# Reading a nanobody interface, mutation by mutation

The target was pyridoxamine 5'-phosphate oxidase from Amycolatopsis. The site lay across its β-strands, where hydrophobic side chains mixed with polar ones.

Target sequence: MGGSRAESLSHGECLRLLGRAGVGRVVYTKHAMPAIDLVAYTMREGAVIIRSPGDSELPAAVRNAVVAFQADRLSADLADGWTVSVVGHATEISDRTEVTELAALPELSAPPPWATSGADRFLKITVKLASGTRMGDGR

Starting nanobody: QLQLVESGGGLVQAGGSLRLSCTASGSANFMGWFRQGPGKEREFVAVINRAGDSTYYVDSVKGRFTISRDNAKNTLYLQMNSLKSEDTAVYYCAAWVLSRNLGQYWGKGTRVTVSS

Predicted complex (target, then binder):
């Protein structure tokens, strides 16, 4: 392989690439055990905004915690795409006006197919550290 | 499961220094330090990426504490200089594994007491 087909990404590039996907994984601690939740998300003002199903324990488990979050877009042979991981501070968005606005966003307007019913909650991860890799064209 | 074992805590006079270590049973994508002072909730201190070339610190320790890691030894360090009484806490090692055995893992902690 002539040189690396992968490249390390800057903080800003990581955040831009996160804006191109809508599903990721939150890695956190629940009841003193490691936990991973698949979540729908969007990027707003450099933060990860997550729609959490109403019956999920995620918002309570990560209240004011530092968590990791990961998203990717990779071809099946892993030769093209990107992966980005972040560590950041998770808080719940509780302002009624803001919640209504987020619920109306097209990328967050409906729960993911794997979600159960209930009043949904929204989380914000303020990114502290980001790292990532892009392969090929990185689309 | 990833195991994390902290060491290096102890009693130190204000203005002094301590170096904490955390040995991990495997590699992690991010590693960091948290602390819990008397009567307080656990708070973030510092985090470092796998390559060791990107770090982030809470404002209260910036310029005094340095996080680093040695991936050959799976060991995380926290160099604590110019220690203050408010740095008294149990210090916890944390790791985020974002590949096989995904999860966030914690050590049992090491106590640091800063006296005048």
């Amino acid at each position: 392989m002539g040189g690396s087909r992968a490249e390390s990404l800057s903080h800003g590039e990581c955040l831009r690439l996160l804006g191109r996907a809508g599903v990721g994984r939150v890695v956190y601690t629940k009841h003193a055990m490691p936990a991973i939740d698949l979540v729908a998300y969007t990027m707003r003002e450099g933060a990860v905004i997550i729609r959490s199903p109403g019956d999920s324990e995620l918002p309570a488990a990560v209240r004011n915690a530092v968590v990791a979050f990961q998203a990717d877009r990779l071809s099946a042979d892993l030769a093209d795409g990107w992966t980005v991981s972040v560590v950041g501070h998770a808080t719940e968005i509780s302002d009624r006006t803001e919640v209504t606005e987020l619920a109306a966003l097209p990328e967050l307007s409906a729960p993911p197919p794997w979600a159960t019913s209930g009043a949904d909650r929204f989380l914000k991860i303020t990114v502290k550290l980001a790292s990532g890799t892009r392969m090929g064209d990185g689309r | 499961q990833l195991q994390l074992v902290e060491s290096g805590g102890g009693l130190v006079q204000a203005g002094g220094s301590l170096r904490l270590s955390c040995t991990a049973s495997g590699s992690a994508n991010f590693m960091g330090w948290f602390r819990q002072g008397p009567g307080k909730e656990r708070e973030f201190v510092a985090v470092i990426n796998r390559a060791g070339d990107s770090t982030y610190y809470v404002d209260s320790v910036k310029g005094r504490f340095t996080i680093s890691r040695d991936n050959a030894k799976n060991t995380l360090y926290l160099q604590m200089n110019s220690l203050k009484s408010e740095d008294t806490a149990v210090y916890y090692c944390a790791a985020w594994v974002l590949s096989r055995n995904l999860g966030q893992y914690w050590g049992k902690g090491t106590r640091v007491t800063v006296s005048s």

All structures and outcomes here were computed, and none was checked by experiment. Each round mutated the best design so far, called the template, and was judged against it. Numbering runs sequentially along each chain, not by an antibody scheme, and mutations always refer to the binder.

## Round 1: N29D/L98F

Binder N29, in CDR1, had no stable contact, while L98, in CDR3, rested against target V27, A68 and S85. The pair brought a large predicted gain and became the template.

F98 kept those partners and reached target Q70, and binder F30 added target S131. D29 made no lasting contact. The broader ring probably covered the strands better, although neither mutation was tested alone.

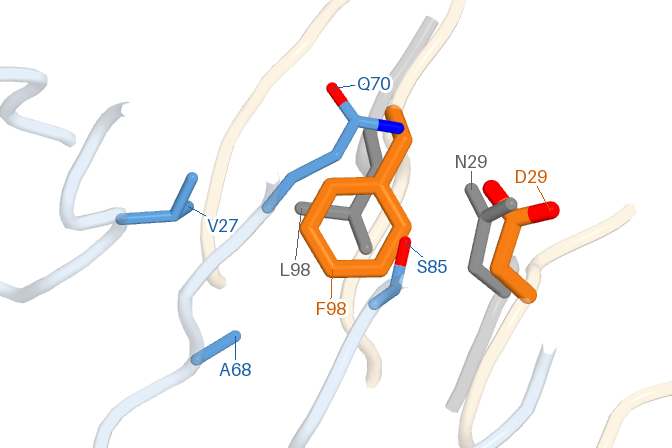
N29D/L98F with target V27, A68, Q70 and S85, showing old side chains in gray, new ones in orange and target residues in blue. Dashes in these pictures mark polar contacts in a single prediction; the description keeps to bonds found in a majority of the models.

## Round 2: Y56I

Just past CDR2, binder Y56 lay against target K128. With isoleucine there, predicted affinity was far lower.

The variant could not be placed reliably, leaving its contacts unknown. A flat ring can lie along a lysine's hydrocarbon stem, which a shorter, branched side chain may have failed to do.

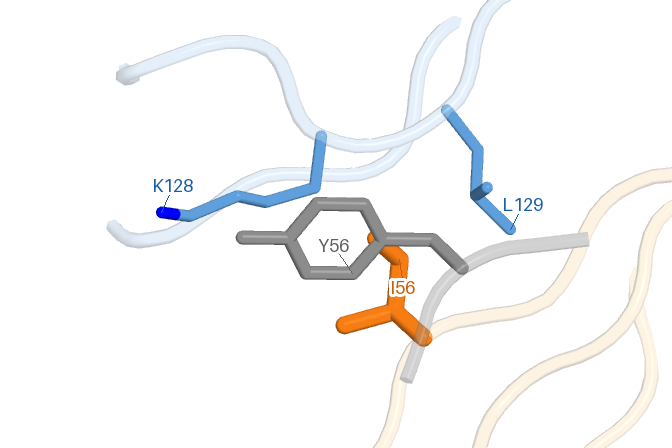
Y56I beside target K128 and L129.

## Round 3: Q104L

In CDR3, Q104 touched target Y28 and hydrogen-bonded to the backbone of target V66. The leucine variant scored far below the template.

L104 met target V27 and P34 instead. Binder F34 and W96 lost target V66, and binder F44 lost target K128. Leucine's side chain cannot hydrogen-bond, so removing a polar anchor may have loosened the wider interface.

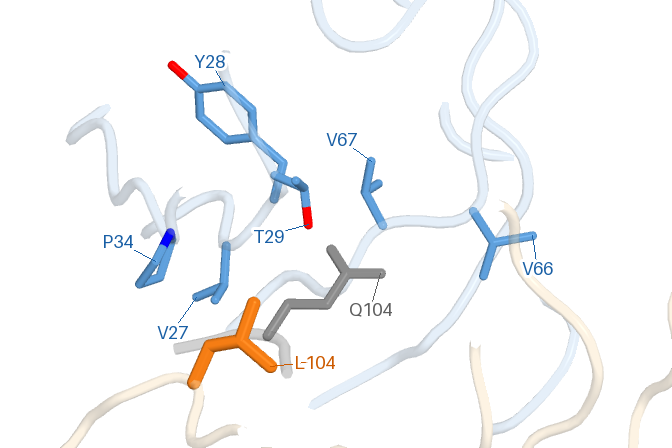
Q104L among target V27, Y28, T29, P34 and V66.

## Round 4: R100G

Binder R100 sat in CDR3 without a persistent partner on the target. Glycine made a much better predicted binder, which became the template.

G100 had no such partner either. Binder W96 gained target V67, while binder L102 lost target V27. These small shifts hardly explained the result. Perhaps glycine eased the loop's turn, or shedding the charge helped.

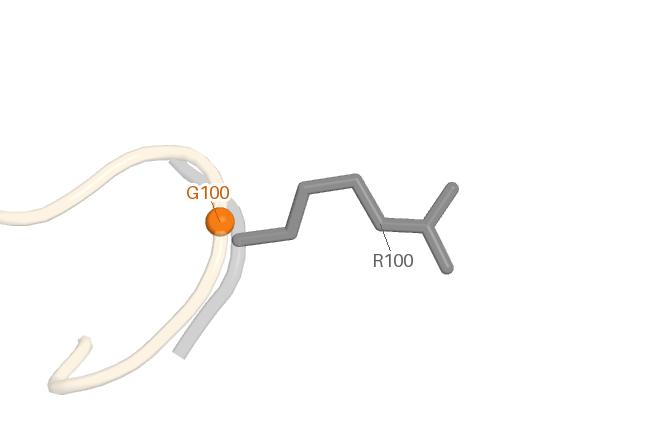
R100G, with no target residue near enough to draw.

## Round 5: L102K/Y105P

Further along CDR3, L102 leaned on target I36 and Y105 on target P34. Replacing both caused a large predicted loss.

No dependable binding geometry emerged. Lysine brought charge to a hydrophobic contact, while proline removed a ring and restricted the backbone. Either could have been responsible.

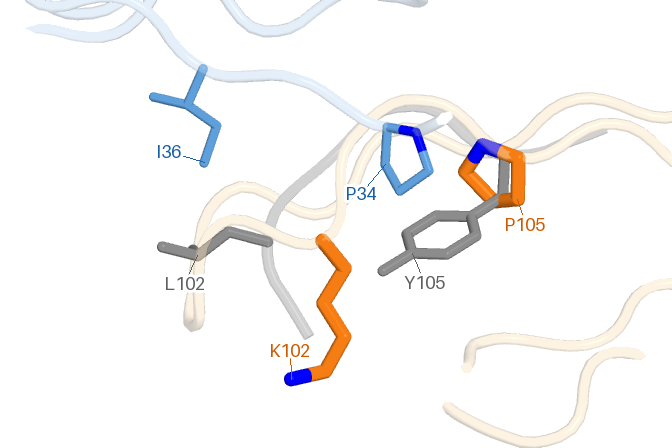
L102K/Y105P laid onto the template's pose, near target P34 and I36.

## Round 6: N49S/Y56F

Binder N49, in CDR2, only grazed target L129 and S131, and binder Y56 contacted target K128. Predicted affinity was essentially unchanged, so the template stayed.

S49 remained marginal, while F56 touched both target K128 and L129. Binder S54 also reached target L129, and binder Q104 added a backbone hydrogen bond with target Y28. Alongside round 2, this suggested that the ring at position 56 mattered more than its hydroxyl.

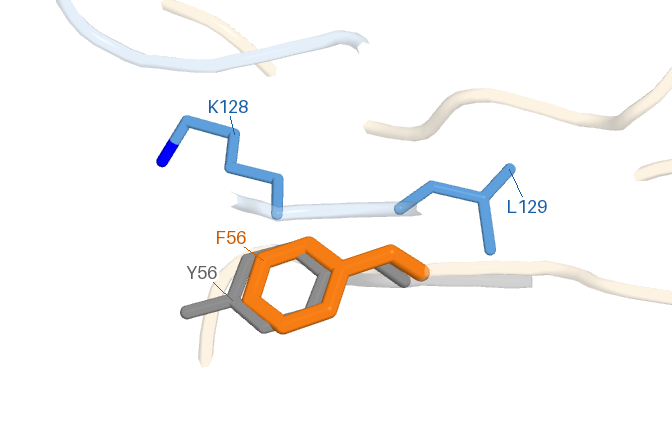
Y56F next to target K128 and L129.

## Round 7: F30N/L102W

F30 of CDR1 spanned target S85, V86, V87, L129 and S131, while binder L102 touched target I36. This variant was a far poorer predicted binder.

Its placement was uncertain. Small, polar asparagine may have left a largely hydrophobic patch uncovered, or tryptophan may have crowded CDR3. The paired change could not separate these explanations.

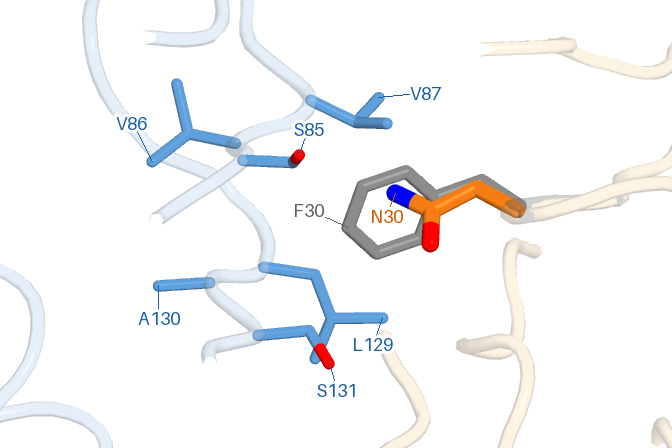
F30N overlaid on the template's pose, with target S85, V86, V87, L129 and S131.

## Round 8: Q104Y

In this template, binder Q104 lay against target Y28 and hydrogen-bonded to target T29, including its backbone, and to the backbone of target V66. Tyrosine lowered predicted affinity sharply.

There was no trustworthy pose to inspect. Although tyrosine can hydrogen-bond, it probably could not reproduce the geometry of glutamine's compact amide, which both donates and accepts such bonds.

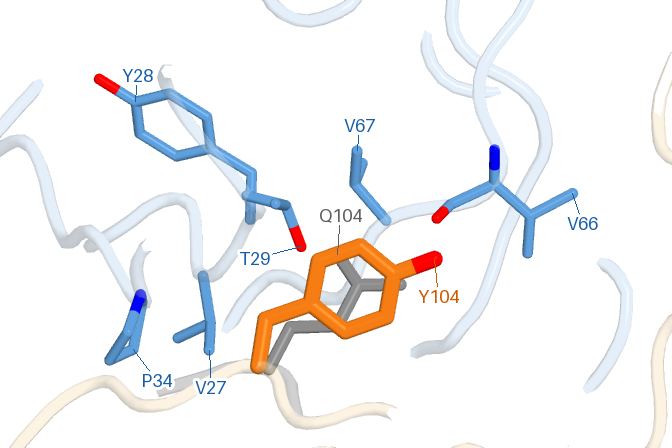
Q104Y placed on the template's pose, among target Y28, T29 and V66.

## Round 9: L102P

Binder L102, the CDR3 contact for target I36, was changed to proline. The variant scored above the template and replaced it.

P102 still touched target I36. Elsewhere, binder N49 hydrogen-bonded to target S131, binder F98 reached target F69, and the backbones of binder Q104 and target Y28 formed a hydrogen bond. Proline plausibly held the loop in a useful shape while keeping a nonpolar contact.

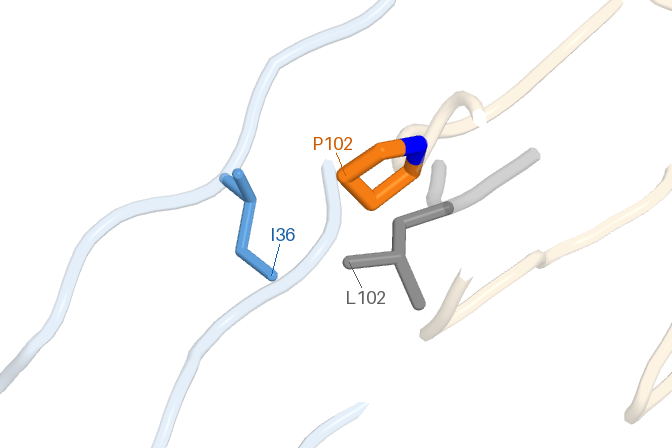
L102P beside target I36.

## Round 10: V47Y/W96V

Binder V47, at the edge of CDR2, touched target V87 and L129. W96, in CDR3, covered target V27, V66, V67, A68 and V87. A large predicted loss followed their replacement.

Y47 contacted target V66 and V87, and V96 kept only target A68. Binder F30, F34 and F44 lost target S131, V66 and K128, respectively. Removing the broad indole probably left a gap, though the bulkier residue at 47 could also have displaced the binder.

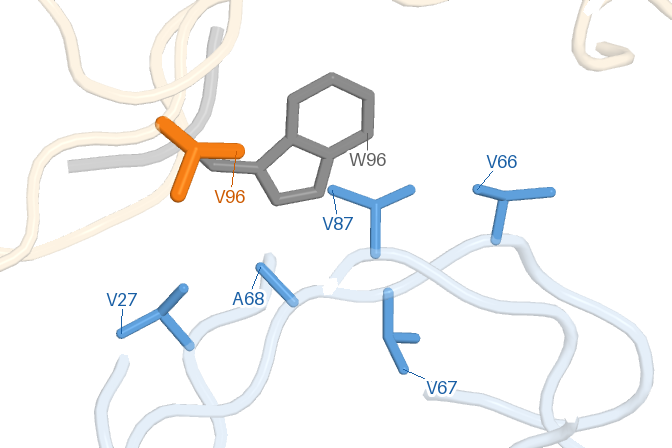
W96V with target V27, V66, V67, A68 and V87.

## Round 11: G103S/Q104L

In CDR3, G103 brushed target V27, Y28, P34 and A35, while Q104 hydrogen-bonded to target Y28, T29 and V66. The double mutant scored far below the template.

S103 had no stable contact, and L104 touched only target P34. Binder F34 and F44 lost target V66 and K128, respectively, and binder N49 lost its bond to target S131. The missing amide was a likely cause, as in round 3, while serine's share remained unclear.

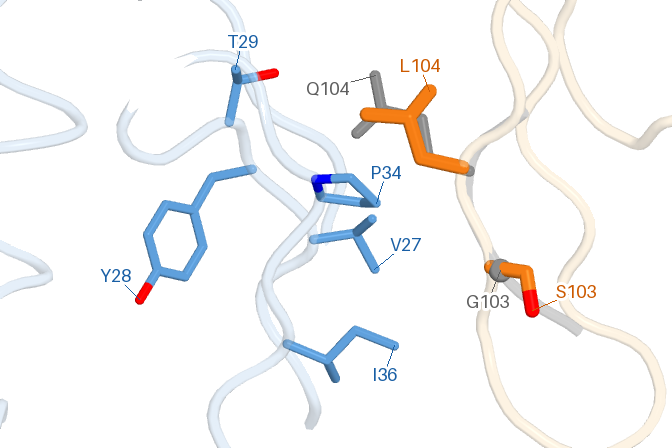
G103S/Q104L with the template laid onto the new pose, near target V27, Y28, T29, P34 and I36.

## Round 12: G103F

Binder G103, lying lightly against target V27, Y28, P34 and A35, was now changed alone. Phenylalanine gave a much poorer predicted binder.

The complex had no convincing arrangement. There may have been no room for a ring, or the loop may have needed backbone angles that favor glycine.

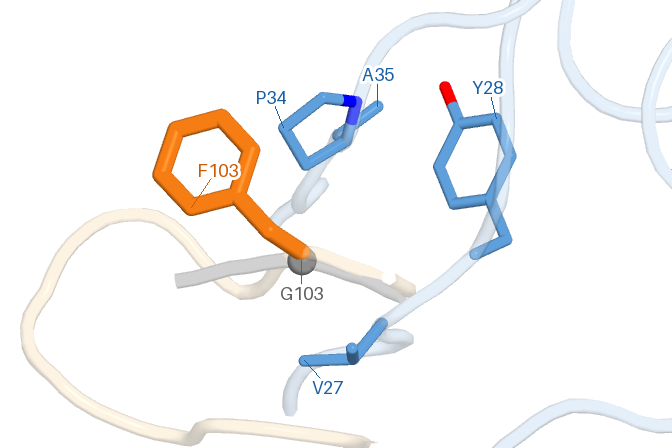
G103F superimposed on the template's pose, with target V27, Y28, P34 and A35.

## Round 13: F30W

Tryptophan replaced binder F30, which covered target S85, V86, V87, L129 and S131. Predicted affinity was much lower.

New contacts could not be assigned with confidence. Since tryptophan is also aromatic, the patch seemed to select for size and shape as well as hydrophobicity.

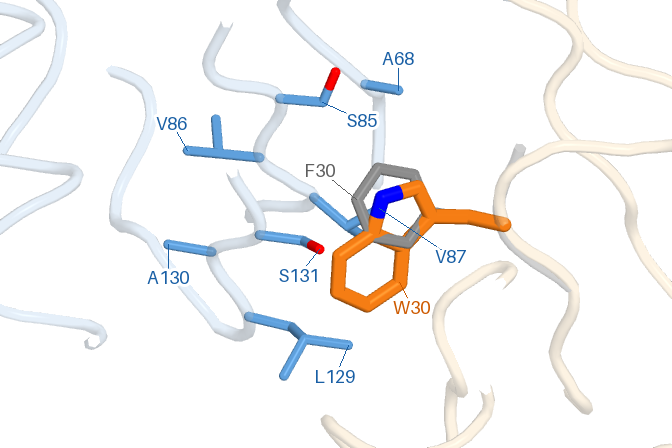
F30W laid onto the template's pose, with target S85, V86, V87, L129 and S131.

## Round 14: F98Y

This mutation added a hydroxyl to binder F98, which contacted target V27, A68, F69, Q70 and S85. The result was a predicted loss.

Y98 retained only target V27 and Q70. Burying a hydroxyl without a partner is costly, so the ring may have shifted away from its earlier seat.

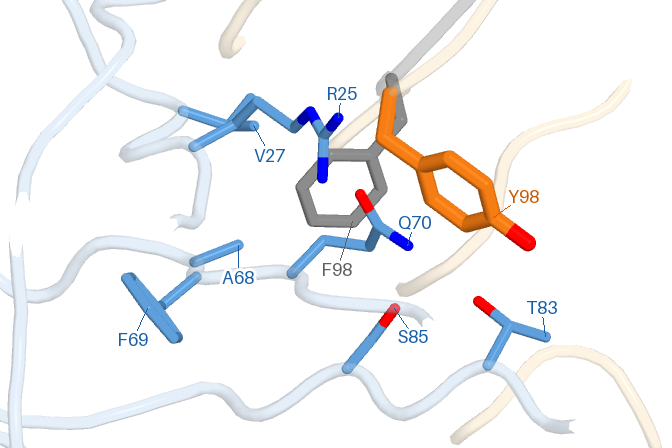
F98Y among target V27, A68, F69, Q70 and S85.

## Round 15: V97Y/F98S

In CDR3, V97 scarcely reached target V27, whereas F98 spread over target V27, A68, F69, Q70 and S85. Mutating both produced a far poorer predicted binder.

Its orientation on the target was unresolved. Serine probably could not fill the space the ring left, though tyrosine at 97 might also have disturbed the loop.

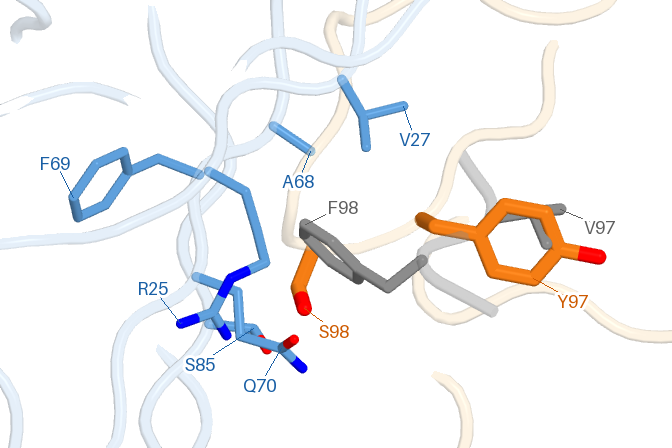
V97Y/F98S overlaid on the template's pose, near target V27, A68, F69, Q70 and S85.

## Round 16: W96M/Y105I

Near opposite ends of CDR3, W96 lay across target V27, V66, V67, A68 and V87, and Y105 met target P34. The variant scored far below the template.

M96 kept only target V66, V67 and A68, while I105 still touched target P34. Binder F30, F44 and F98 lost target S131, K128 and S85, respectively. Both replacements were hydrophobic, suggesting that the flat shape of one or both rings mattered.

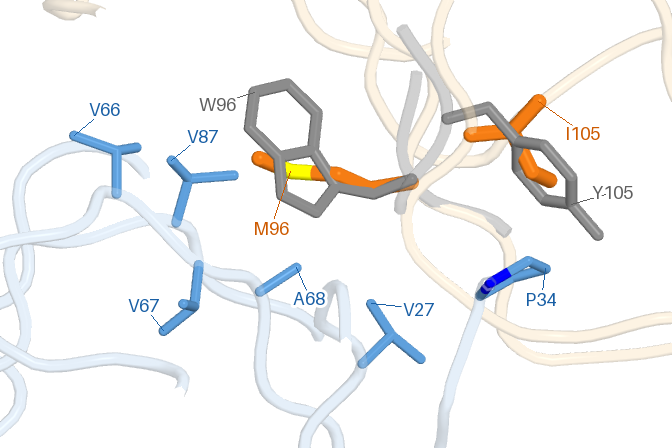
W96M/Y105I with target V27, P34, V66, V67, A68 and V87.

## Round 17: T55L/W96A

Binder T55, in CDR2, made only glancing contact with target L129, while binder W96 covered the valine-rich patch around target A68. The pair led to a large predicted loss.

No reliable pose was found. Losing the indole was the likelier cause, in line with rounds 10 and 16, but W96 was never mutated alone.

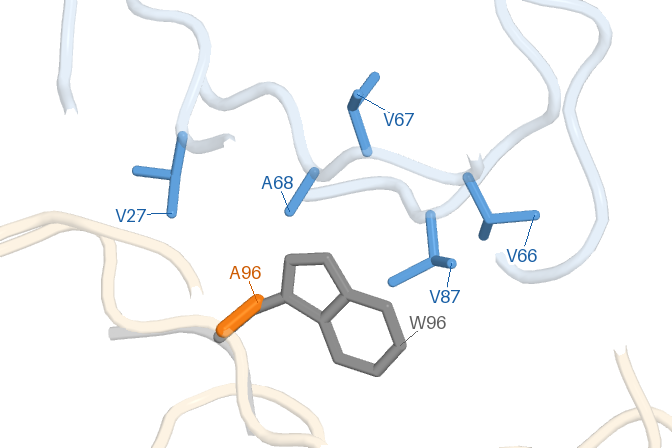
W96A placed on the template's pose, with target V27, V66, V67, A68 and V87.

## The best design and what the target favored

The best design was the template from round 9, carrying N29D/L98F/R100G/L102P. Its predicted affinity was far higher than that of the start, and its interface was modelled with confidence.

Final sequence: QLQLVESGGGLVQAGGSLRLSCTASGSADFMGWFRQGPGKEREFVAVINRAGDSTYYVDSVKGRFTISRDNAKNTLYLQMNSLKSEDTAVYYCAAWVFSGNPGQYWGKGTRVTVSS

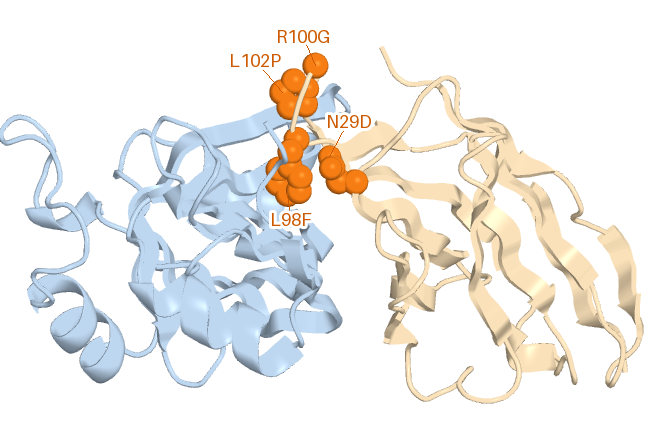
The final complex, with the target in pale blue, the binder in pale orange and side chains that differ from the start as orange spheres.

The predictions favored closely fitted aromatic rings across the target's strands: phenylalanine at binder position 30 over target V87 and L129, tryptophan at 96 over target V66 to A68, and phenylalanine at 98 against target V27 and Q70. Either tyrosine or phenylalanine appeared to suit position 56, beside target K128. Binder F34, F44, V47 and Y105 completed the packing.

The preferred polar anchor was glutamine at binder position 104, bonded to target Y28, T29 and V66. Binder N49 and W106 added hydrogen bonds to target S131 and T29, respectively. Within CDR3, the predictions favored glycine at 100 and 103 and proline at 102, probably for loop shape.

They disfavored replacing binder Q104, enlarging F30 or G103, adding a hydroxyl to F98 and putting isoleucine at 56. On the less direct evidence of paired mutations, they also argued against giving up the rings at 30, 96, 98 and 105.